Researcher: The target is bacterial small ribosomal subunit protein bS18: MPVQRKRRIKLCPLCADGVREVDYKDVNRLRRFTSDRGKILPRRVTGVCAFHQRSLSRAIKRAREMALLPYVMQ
The starting nanobody, numbered sequentially, is: QVQLQESGGGLVQPGGSLRLSCAASGTIASIYLLGWYRQAPGKERELVASIWRSGSTYYAESVEGRFTISRDNVKNTLYLQMNSLKPEDTAMYYCRDIIRGSWGQGTQVTVSS

Predicted starting complex, target first:
């Protein structure tokens, strides 16, 4: 059985939603974690845990490669 | 599109409390991530606290346990309850729609004896 871990630490919004790997095709979710310029928001702003930050980063990179999200604007 | 206006700042003694409000011109229920930032003289703006539409919150370590962020969709208002204020909390406080990047005008908080 998988172990439930660290539910009280930082109240990560993706942990709270039961998300495991962030889906790169879920463009609406990905946009909620990017700024108006397309840059991924830092953990010190969103409260996302380290695991999900890495998952978000991978998903956003892949979504950009697949033209589902824009690259960062200056 | 959504305009934000802060209020509730002022002069307070160390150990005191203030509650900041941020009124939105549109519904805050459509804003996924709202936050309070502050900027002290000579420093950059820093995140103080943020709150997701789901209710998930995050606090800077310097204010954790003393400040409480909340949102009230009925009153269409974001709040920051600030307790146990210290002189180092002196700053201009701004509310922000973090995803869209829009800022309020700011409200001054001064903690001094």
């Amino acid at each position: 059985m998988p172990v439930q871990r660290k539910r009280r630490i930082k109240l990560c919004p993706l942990c709270a939603d039961g998300v495991r790997e962030v889906d790169y095709k879920d463009v609406n979710r990905l946009r909620r974690f990017t700024s108006d310029r397309g840059k991924i928001l830092p953990r010190r702003v969103t409260g996302v845990c380290a695991f999900h930050q890495r998952s978000l980063s991978r998903a956003i990179k892949r979504a950009r490669e697949m033209a589902l999200l824009p690259y960062v604007m200056q | 599109q959504v305009q934000l206006q802060e209020s509730g700042g002022g002069l307070v003694q160390p150990g005191g409390s203030l509650r900041l409000s941020c009124a939105a011109s549109g519904t805050i229920a459509s804003i996924y991530l709202l936050g309070w930032y502050r900027q002290a003289p000579g420093k950059e703006r820093e995140l103080v606290a943020s709150i997701w539409r789901s209710g998930s919150t995050y606090y800077a370590e310097s204010v954790e346990g003393r400040f409480t962020i909340s949102r009230d969709n009925v009153k269409n208002t974001l709040y920051l309850q600030m307790n146990s204020l210290k002189p180092e909390d002196t700053a201009m406080y701004y509310c922000r729609d973090i995803i869209r990047g829009s800022w309020g005008q700011g409200t001054q908080v001064t903690v001094s004896s």

Modeller: All structures and outcomes here are predicted by computation, and none has been checked by experiment.

Researcher: Take Y32A/I99V. Binder Y32 and I99 both lie against target R32. The tyrosine also hydrogen-bonds to it, while the isoleucine makes a backbone-to-backbone hydrogen bond with target D36.

Modeller: Predicted binding is far weaker, with no reliable placement on the target. Trimming both side chains may leave the arginine too little surface to rest on.

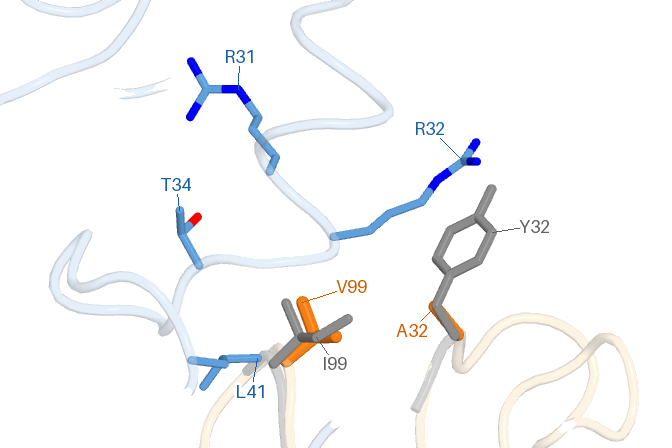
Y32A/I99V overlaid on the parent's pose near target R32 and T34, with old side chains gray, new ones orange and target residues blue. These views use one predicted model apiece and draw its polar contacts as dashes; the text follows the consensus of the predictions, so the two can differ.

Researcher: What about I98G/R100K? Binder I98 contacts target L41 and V45, and binder R100 grazes target D36.

Modeller: This mutant is expected to be a much weaker binder. Its position is uncertain, but glycine plausibly gives up hydrophobic contact and loosens CDR3.

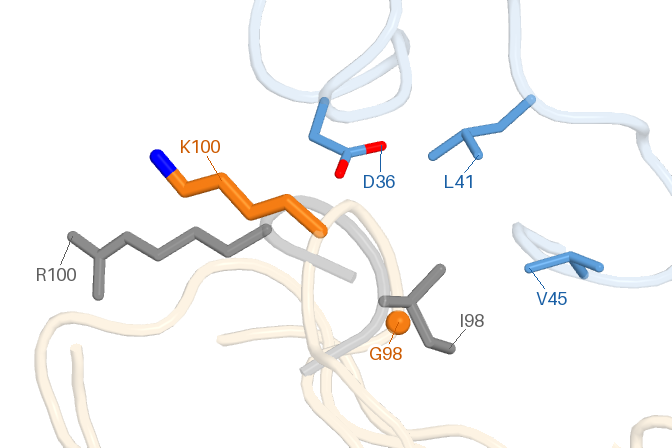
I98G/R100K overlaid on the parent's pose near target D36, L41 and V45.

Researcher: And A29S/W52N? Binder A29 has no lasting contact. W52, in CDR2, touches target P13, R32, F33 and T46, and hydrogen-bonds to that threonine's backbone.

Modeller: Predicted binding is much weaker, and no convincing complex emerges. Asparagine is probably too small and polar to cover what the indole ring covers.

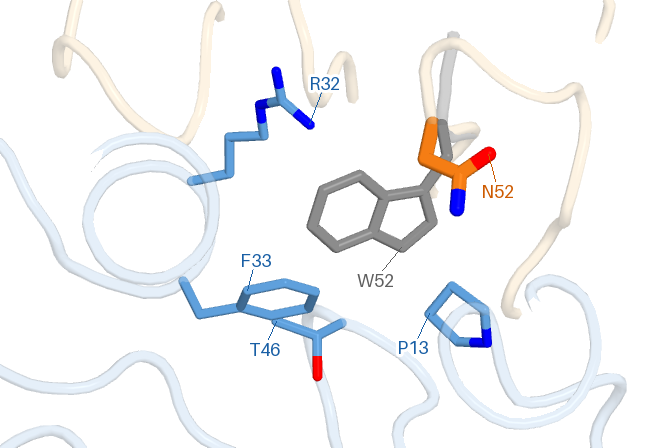
W52N overlaid on the parent's pose near target P13, R32, F33 and T46.

Researcher: How does Y58V/Y59D fare? In CDR2, Y58 rests on target R44 and G47, while Y59 has no steady partner.

Modeller: It is expected to enhance affinity and becomes the parent. Binder V58 only skims target R44 through G47, and binder D59 forms a salt bridge with target K10. An acid may suit this basic stretch, or the smaller valine may let the loop settle; their contributions aren't separable here.

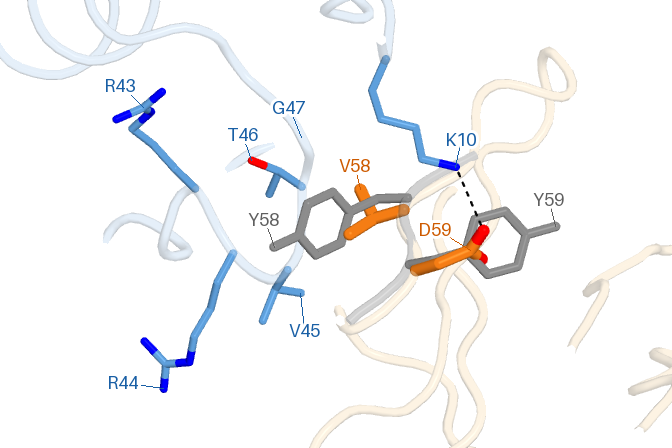
Y58V/Y59D beside target K10, R44 and G47.

Researcher: W52Y/R100Y puts tyrosines in place of the tryptophan spanning target P13, R32, F33 and T46 and the arginine brushing target D36.

Modeller: That is expected to reduce affinity sharply. No dependable pose results. Tyrosine may lack the indole's reach and hydrogen-bond geometry, though R100Y could contribute.

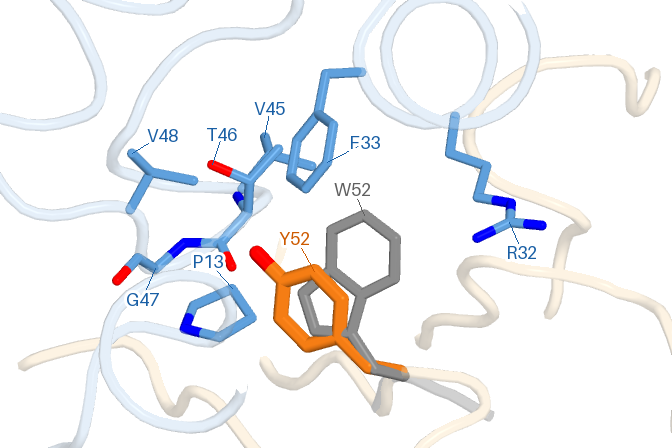
W52Y overlaid on the parent's pose near target P13, F33 and T46.

Researcher: What of S50K/I99M? Binder S50 hydrogen-bonds to the backbone of target V45, and binder I99 engages target R32 and D36.

Modeller: Predicted binding is far weaker, and the binding mode is unresolved. A long, charged lysine may not fit where serine approaches the target's backbone.

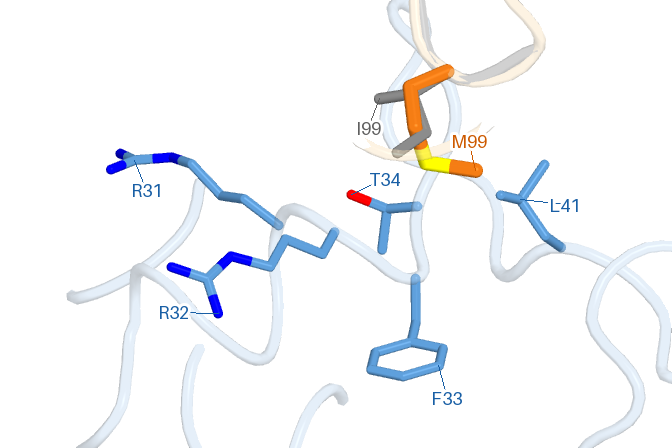
I99M overlaid on the parent's pose near target R31, R32 and T34.

Researcher: L33T/S50A replaces the leucine against target T46 and the serine bonded to target V45.

Modeller: The mutant is expected to be a far weaker binder, without a trustworthy pose. Alanine has no hydroxyl to offer and threonine has less hydrophobic reach, so either loss could matter.

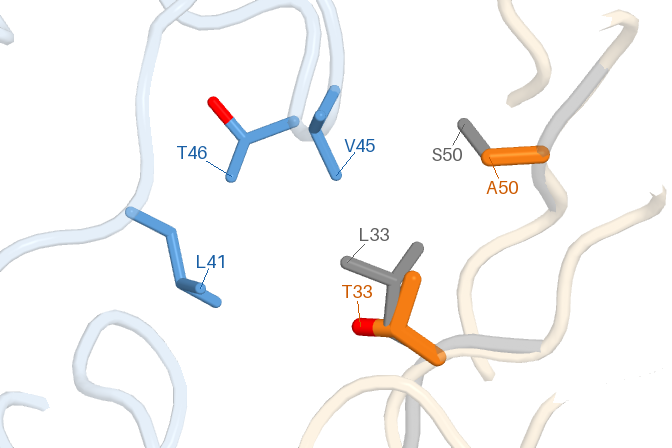
L33T/S50A overlaid on the parent's pose near target L41, V45 and T46.

Researcher: Consider I98V/I99E. These CDR3 isoleucines meet target L41 and V45, and target R32 and D36, respectively.

Modeller: Predicted binding is much weaker. Binder V98 keeps target L41 but loses V45, while binder E99 only brushes the target around R32 and D36, without the backbone bond. Glutamate finds no salt bridge despite the nearby arginines, suggesting that nonpolar packing matters more here.

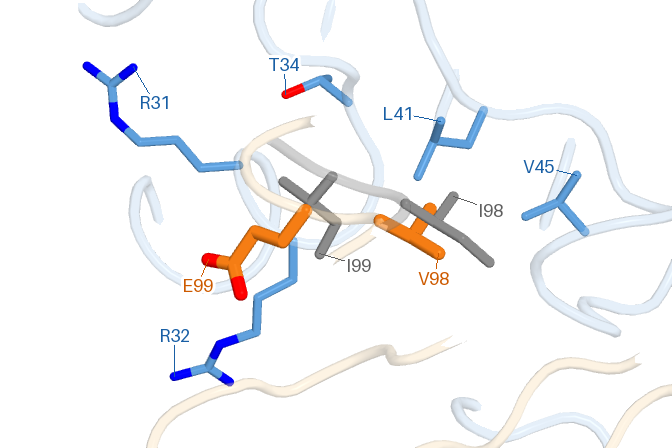
I98V/I99E beside target R31, R32, L41 and V45.

Researcher: And Y32L/S56Y? Binder Y32 leans on and hydrogen-bonds to target R32. Binder S56 just reaches target P13.

Modeller: The pair is expected to reduce affinity. Binder Y56 gains contact with target K10, C12 and P13 and bonds to the target's L11 backbone, and binder T57 bonds to target K10. But binder L32 hardly meets the arginine, W52 loses target P13, and D59 loses its salt bridge. Those losses seem to outweigh the gains.

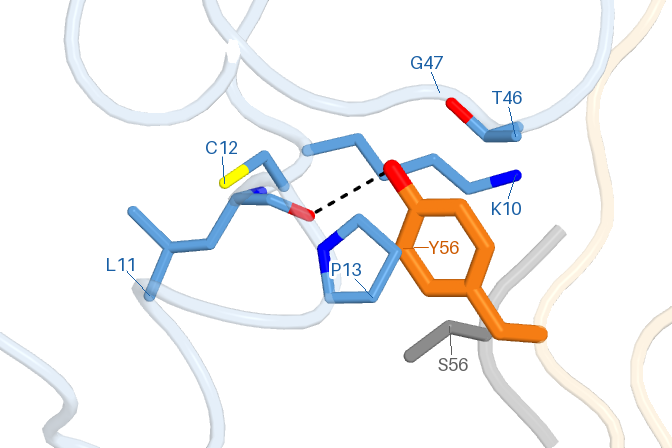
S56Y beside target K10, L11, C12 and P13.

Researcher: Y32W/L33F enlarges the CDR1 residues that contact target R32 and T46.

Modeller: Predicted binding is far weaker. Binder W32 stays against the arginine without the hydrogen bond, and binder F33 spreads over target L41, V45 and T46. These contacts don't explain so large a drop.

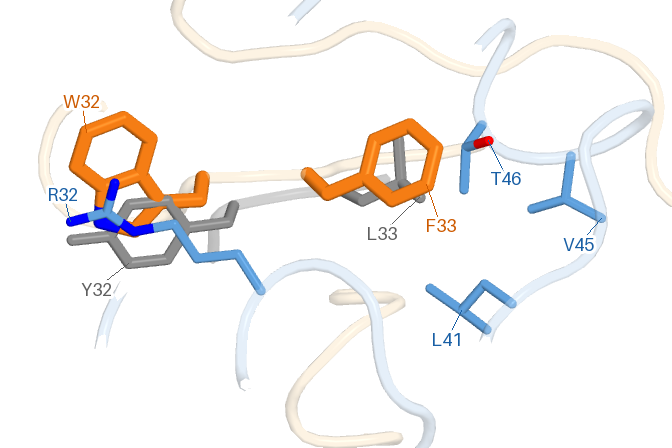
Y32W/L33F beside target R32, L41, V45 and T46.

Researcher: What happens with I98T/I99Y, replacing the isoleucine on target L41 and V45 and the one on target R32 and D36?

Modeller: It is expected to be a weaker binder. Binder T98 retains only target L41. Binder Y99 keeps the backbone bond but packs against target S35 and D36 instead of R32, and binder Y32 loses its hydrogen bond. Binder L33 and T57 pick up target V45 and K10, respectively, apparently without making up the difference.

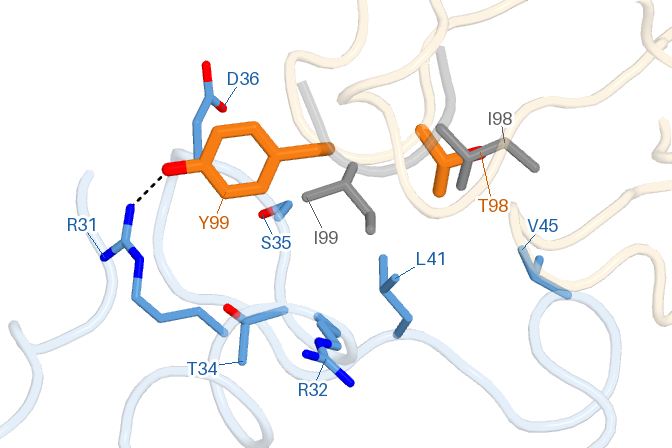
I98T/I99Y beside target R32, S35, D36 and L41.

Researcher: Y32R/W52T changes both aromatics touching target R32, including the one bonded to target T46.

Modeller: This is expected to reduce affinity greatly, and the complex is poorly defined. The new arginine may repel the target's, and threonine probably cannot replace a broad ring.

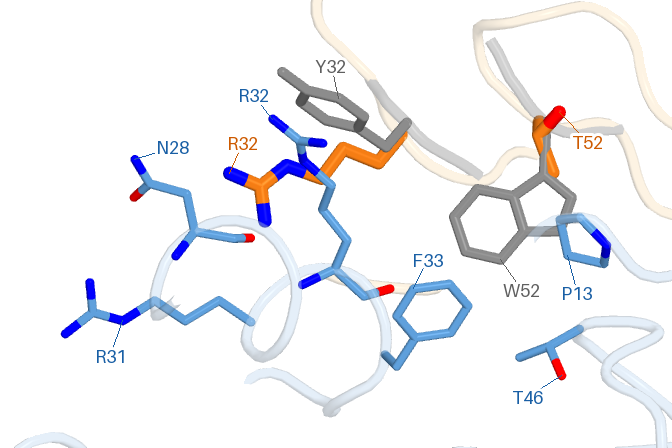
Y32R/W52T overlaid on the parent's pose near target P13, R32, F33 and T46.

Researcher: How about S56A/V58M? Binder S56 lightly touches target P13, as binder V58 does target R44 through G47.

Modeller: Predicted binding is much weaker. Binder A56 skims target L11 and P13, while binder M58 settles against target K10, R44 and G47. The added contact doesn't account for the result, although bulk at binder position 58 may be unwelcome.

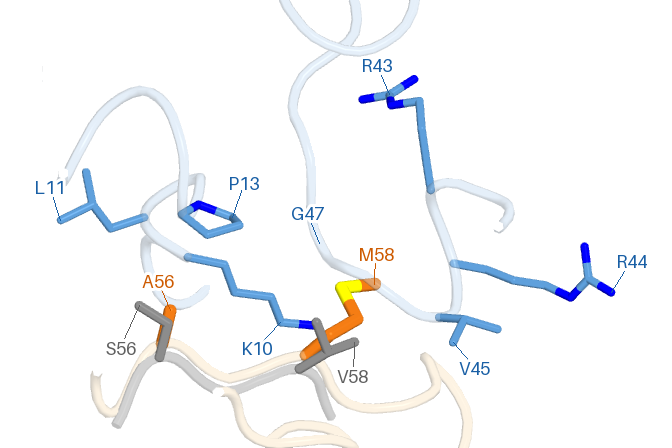
S56A/V58M beside target K10, P13, R44 and G47.

Researcher: And Y32A/W52H, at the tyrosine bonded to target R32 and the tryptophan across target P13, R32, F33 and T46?

Modeller: A far weaker binder is expected, with no clear placement. Histidine's small ring probably covers too little, and alanine removes the other ring altogether.

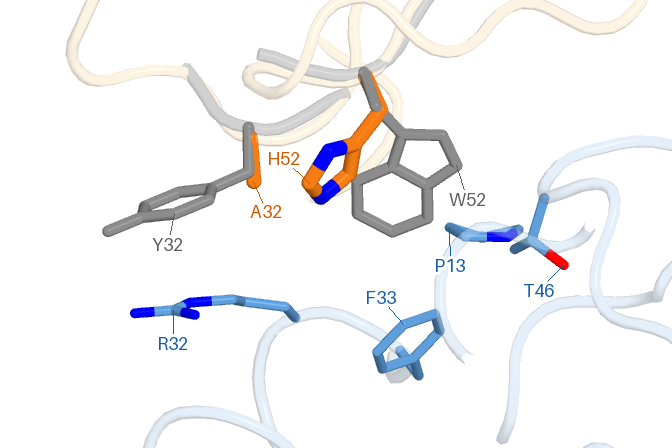
Y32A/W52H overlaid on the parent's pose near target P13, R32, F33 and T46.

Researcher: Y32F/S56L alters the tyrosine bonded to target R32 and the serine grazing target P13.

Modeller: Predicted binding is stronger, making this the parent. Binder F32 still lies against the arginine, so the ring seems more important than the hydroxyl. Binder L56 contacts target L11 and P13, and binder D59 gains a salt bridge with target R8. Leucine plausibly suits that nonpolar patch, though neither change is isolated.

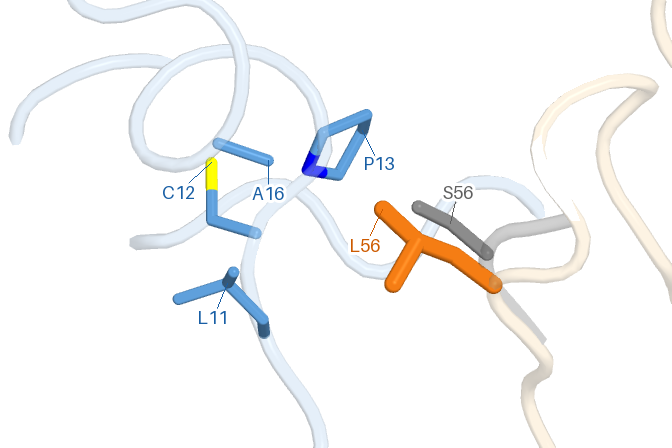
S56L beside target L11, C12, P13 and A16.

Researcher: What does I98P/G101R do? Binder I98 covers target L41 and V45, and binder G101 scarcely meets target D36.

Modeller: It is expected to reduce affinity. Binder P98 keeps only target V45, and binder R101 presses against target R37, where like charges probably repel. Binder I99 shifts from target R32 to S35 and D36, and binder D59 loses its salt bridge, although binder L33 gains contact with target T46.

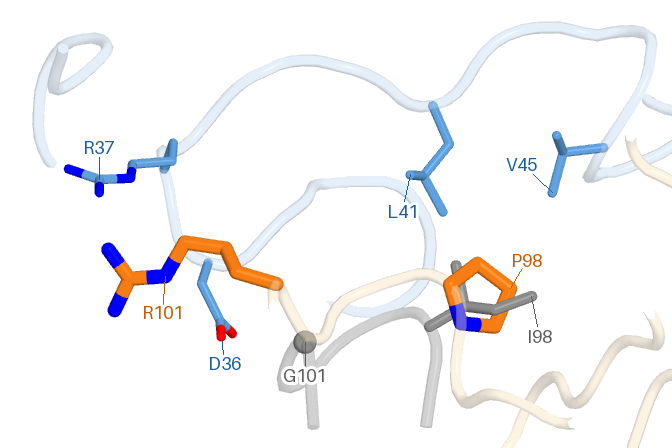
I98P/G101R beside target D36, R37, L41 and V45.

Researcher: W52N/D59Y replaces the tryptophan on target P13, R32, F33 and T46 and the aspartate paired with target R8.

Modeller: Predicted binding is far weaker, and no credible pose appears. Losing the indole is the likelier cause, given the other mutants that lack it.

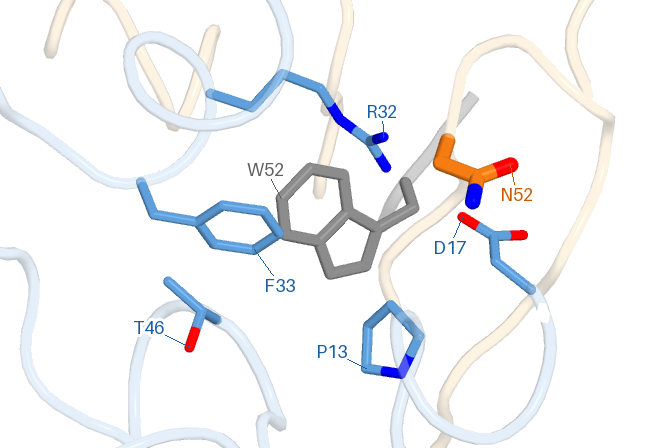
W52N near target P13, R32, F33 and T46.

Researcher: And F32Y/D59Y, at the phenylalanine against target R32 and the aspartate paired with target R8?

Modeller: Predicted binding is about unchanged, so the parent stays. Binder Y32 regains its hydrogen bond, Y59 has no lasting contact, and binder E64 forms a salt bridge with target K10. The aspartate thus looks replaceable, perhaps because these gains compensate.

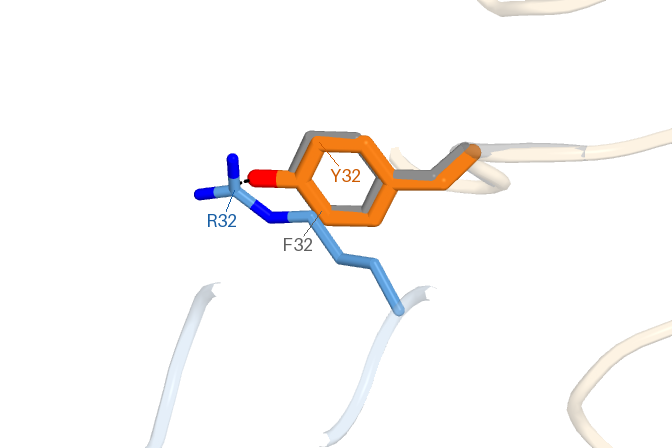
F32Y beside target R32.

Researcher: Which design comes out best overall?

Modeller: The one carrying Y32F/S56L/Y58V/Y59D. Its modelled interface is confident, and it is expected to be a far stronger binder than the start. Its sequence is: QVQLQESGGGLVQPGGSLRLSCAASGTIASIFLLGWYRQAPGKERELVASIWRSGLTVDAESVEGRFTISRDNVKNTLYLQMNSLKPEDTAMYYCRDIIRGSWGQGTQVTVSS

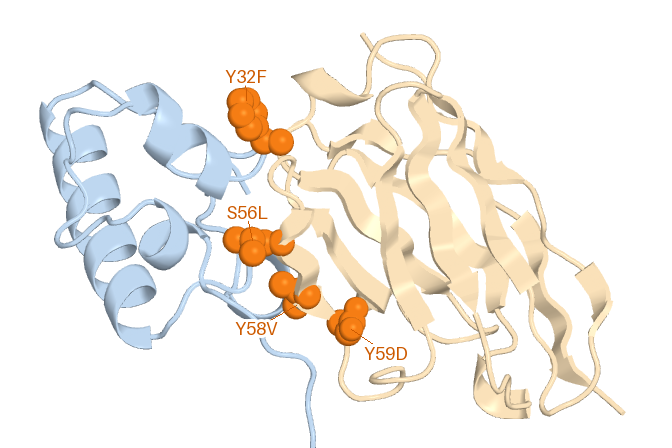
The whole final complex, with the target pale blue, the binder pale orange and the Y32F/S56L/Y58V/Y59D side chains as orange spheres.

Researcher: So what does this target want from a binder?

Modeller: The predictions favor closely fitted aromatic and aliphatic side chains, supported by hydrogen bonds to the target's backbone. That means binder W52 across target P13, R32, F33 and T46, with binder S50 and framework L47 at target V45. Isoleucine suits binder position 98, on target L41 and V45, and position 99, on target R32 with its backbone bonded to target D36. Phenylalanine or tyrosine suits binder position 32.

Further along CDR2, they favor leucine at 56, compact valine at 58, and an acid within reach of target R8 or K10.

Because the changes come in pairs, these preferences are inferences. They argue against replacing binder W52 or S50, shrinking the CDR3 isoleucines or making them polar, enlarging binder positions 32 and 33 together, or placing positive charge beside target R37.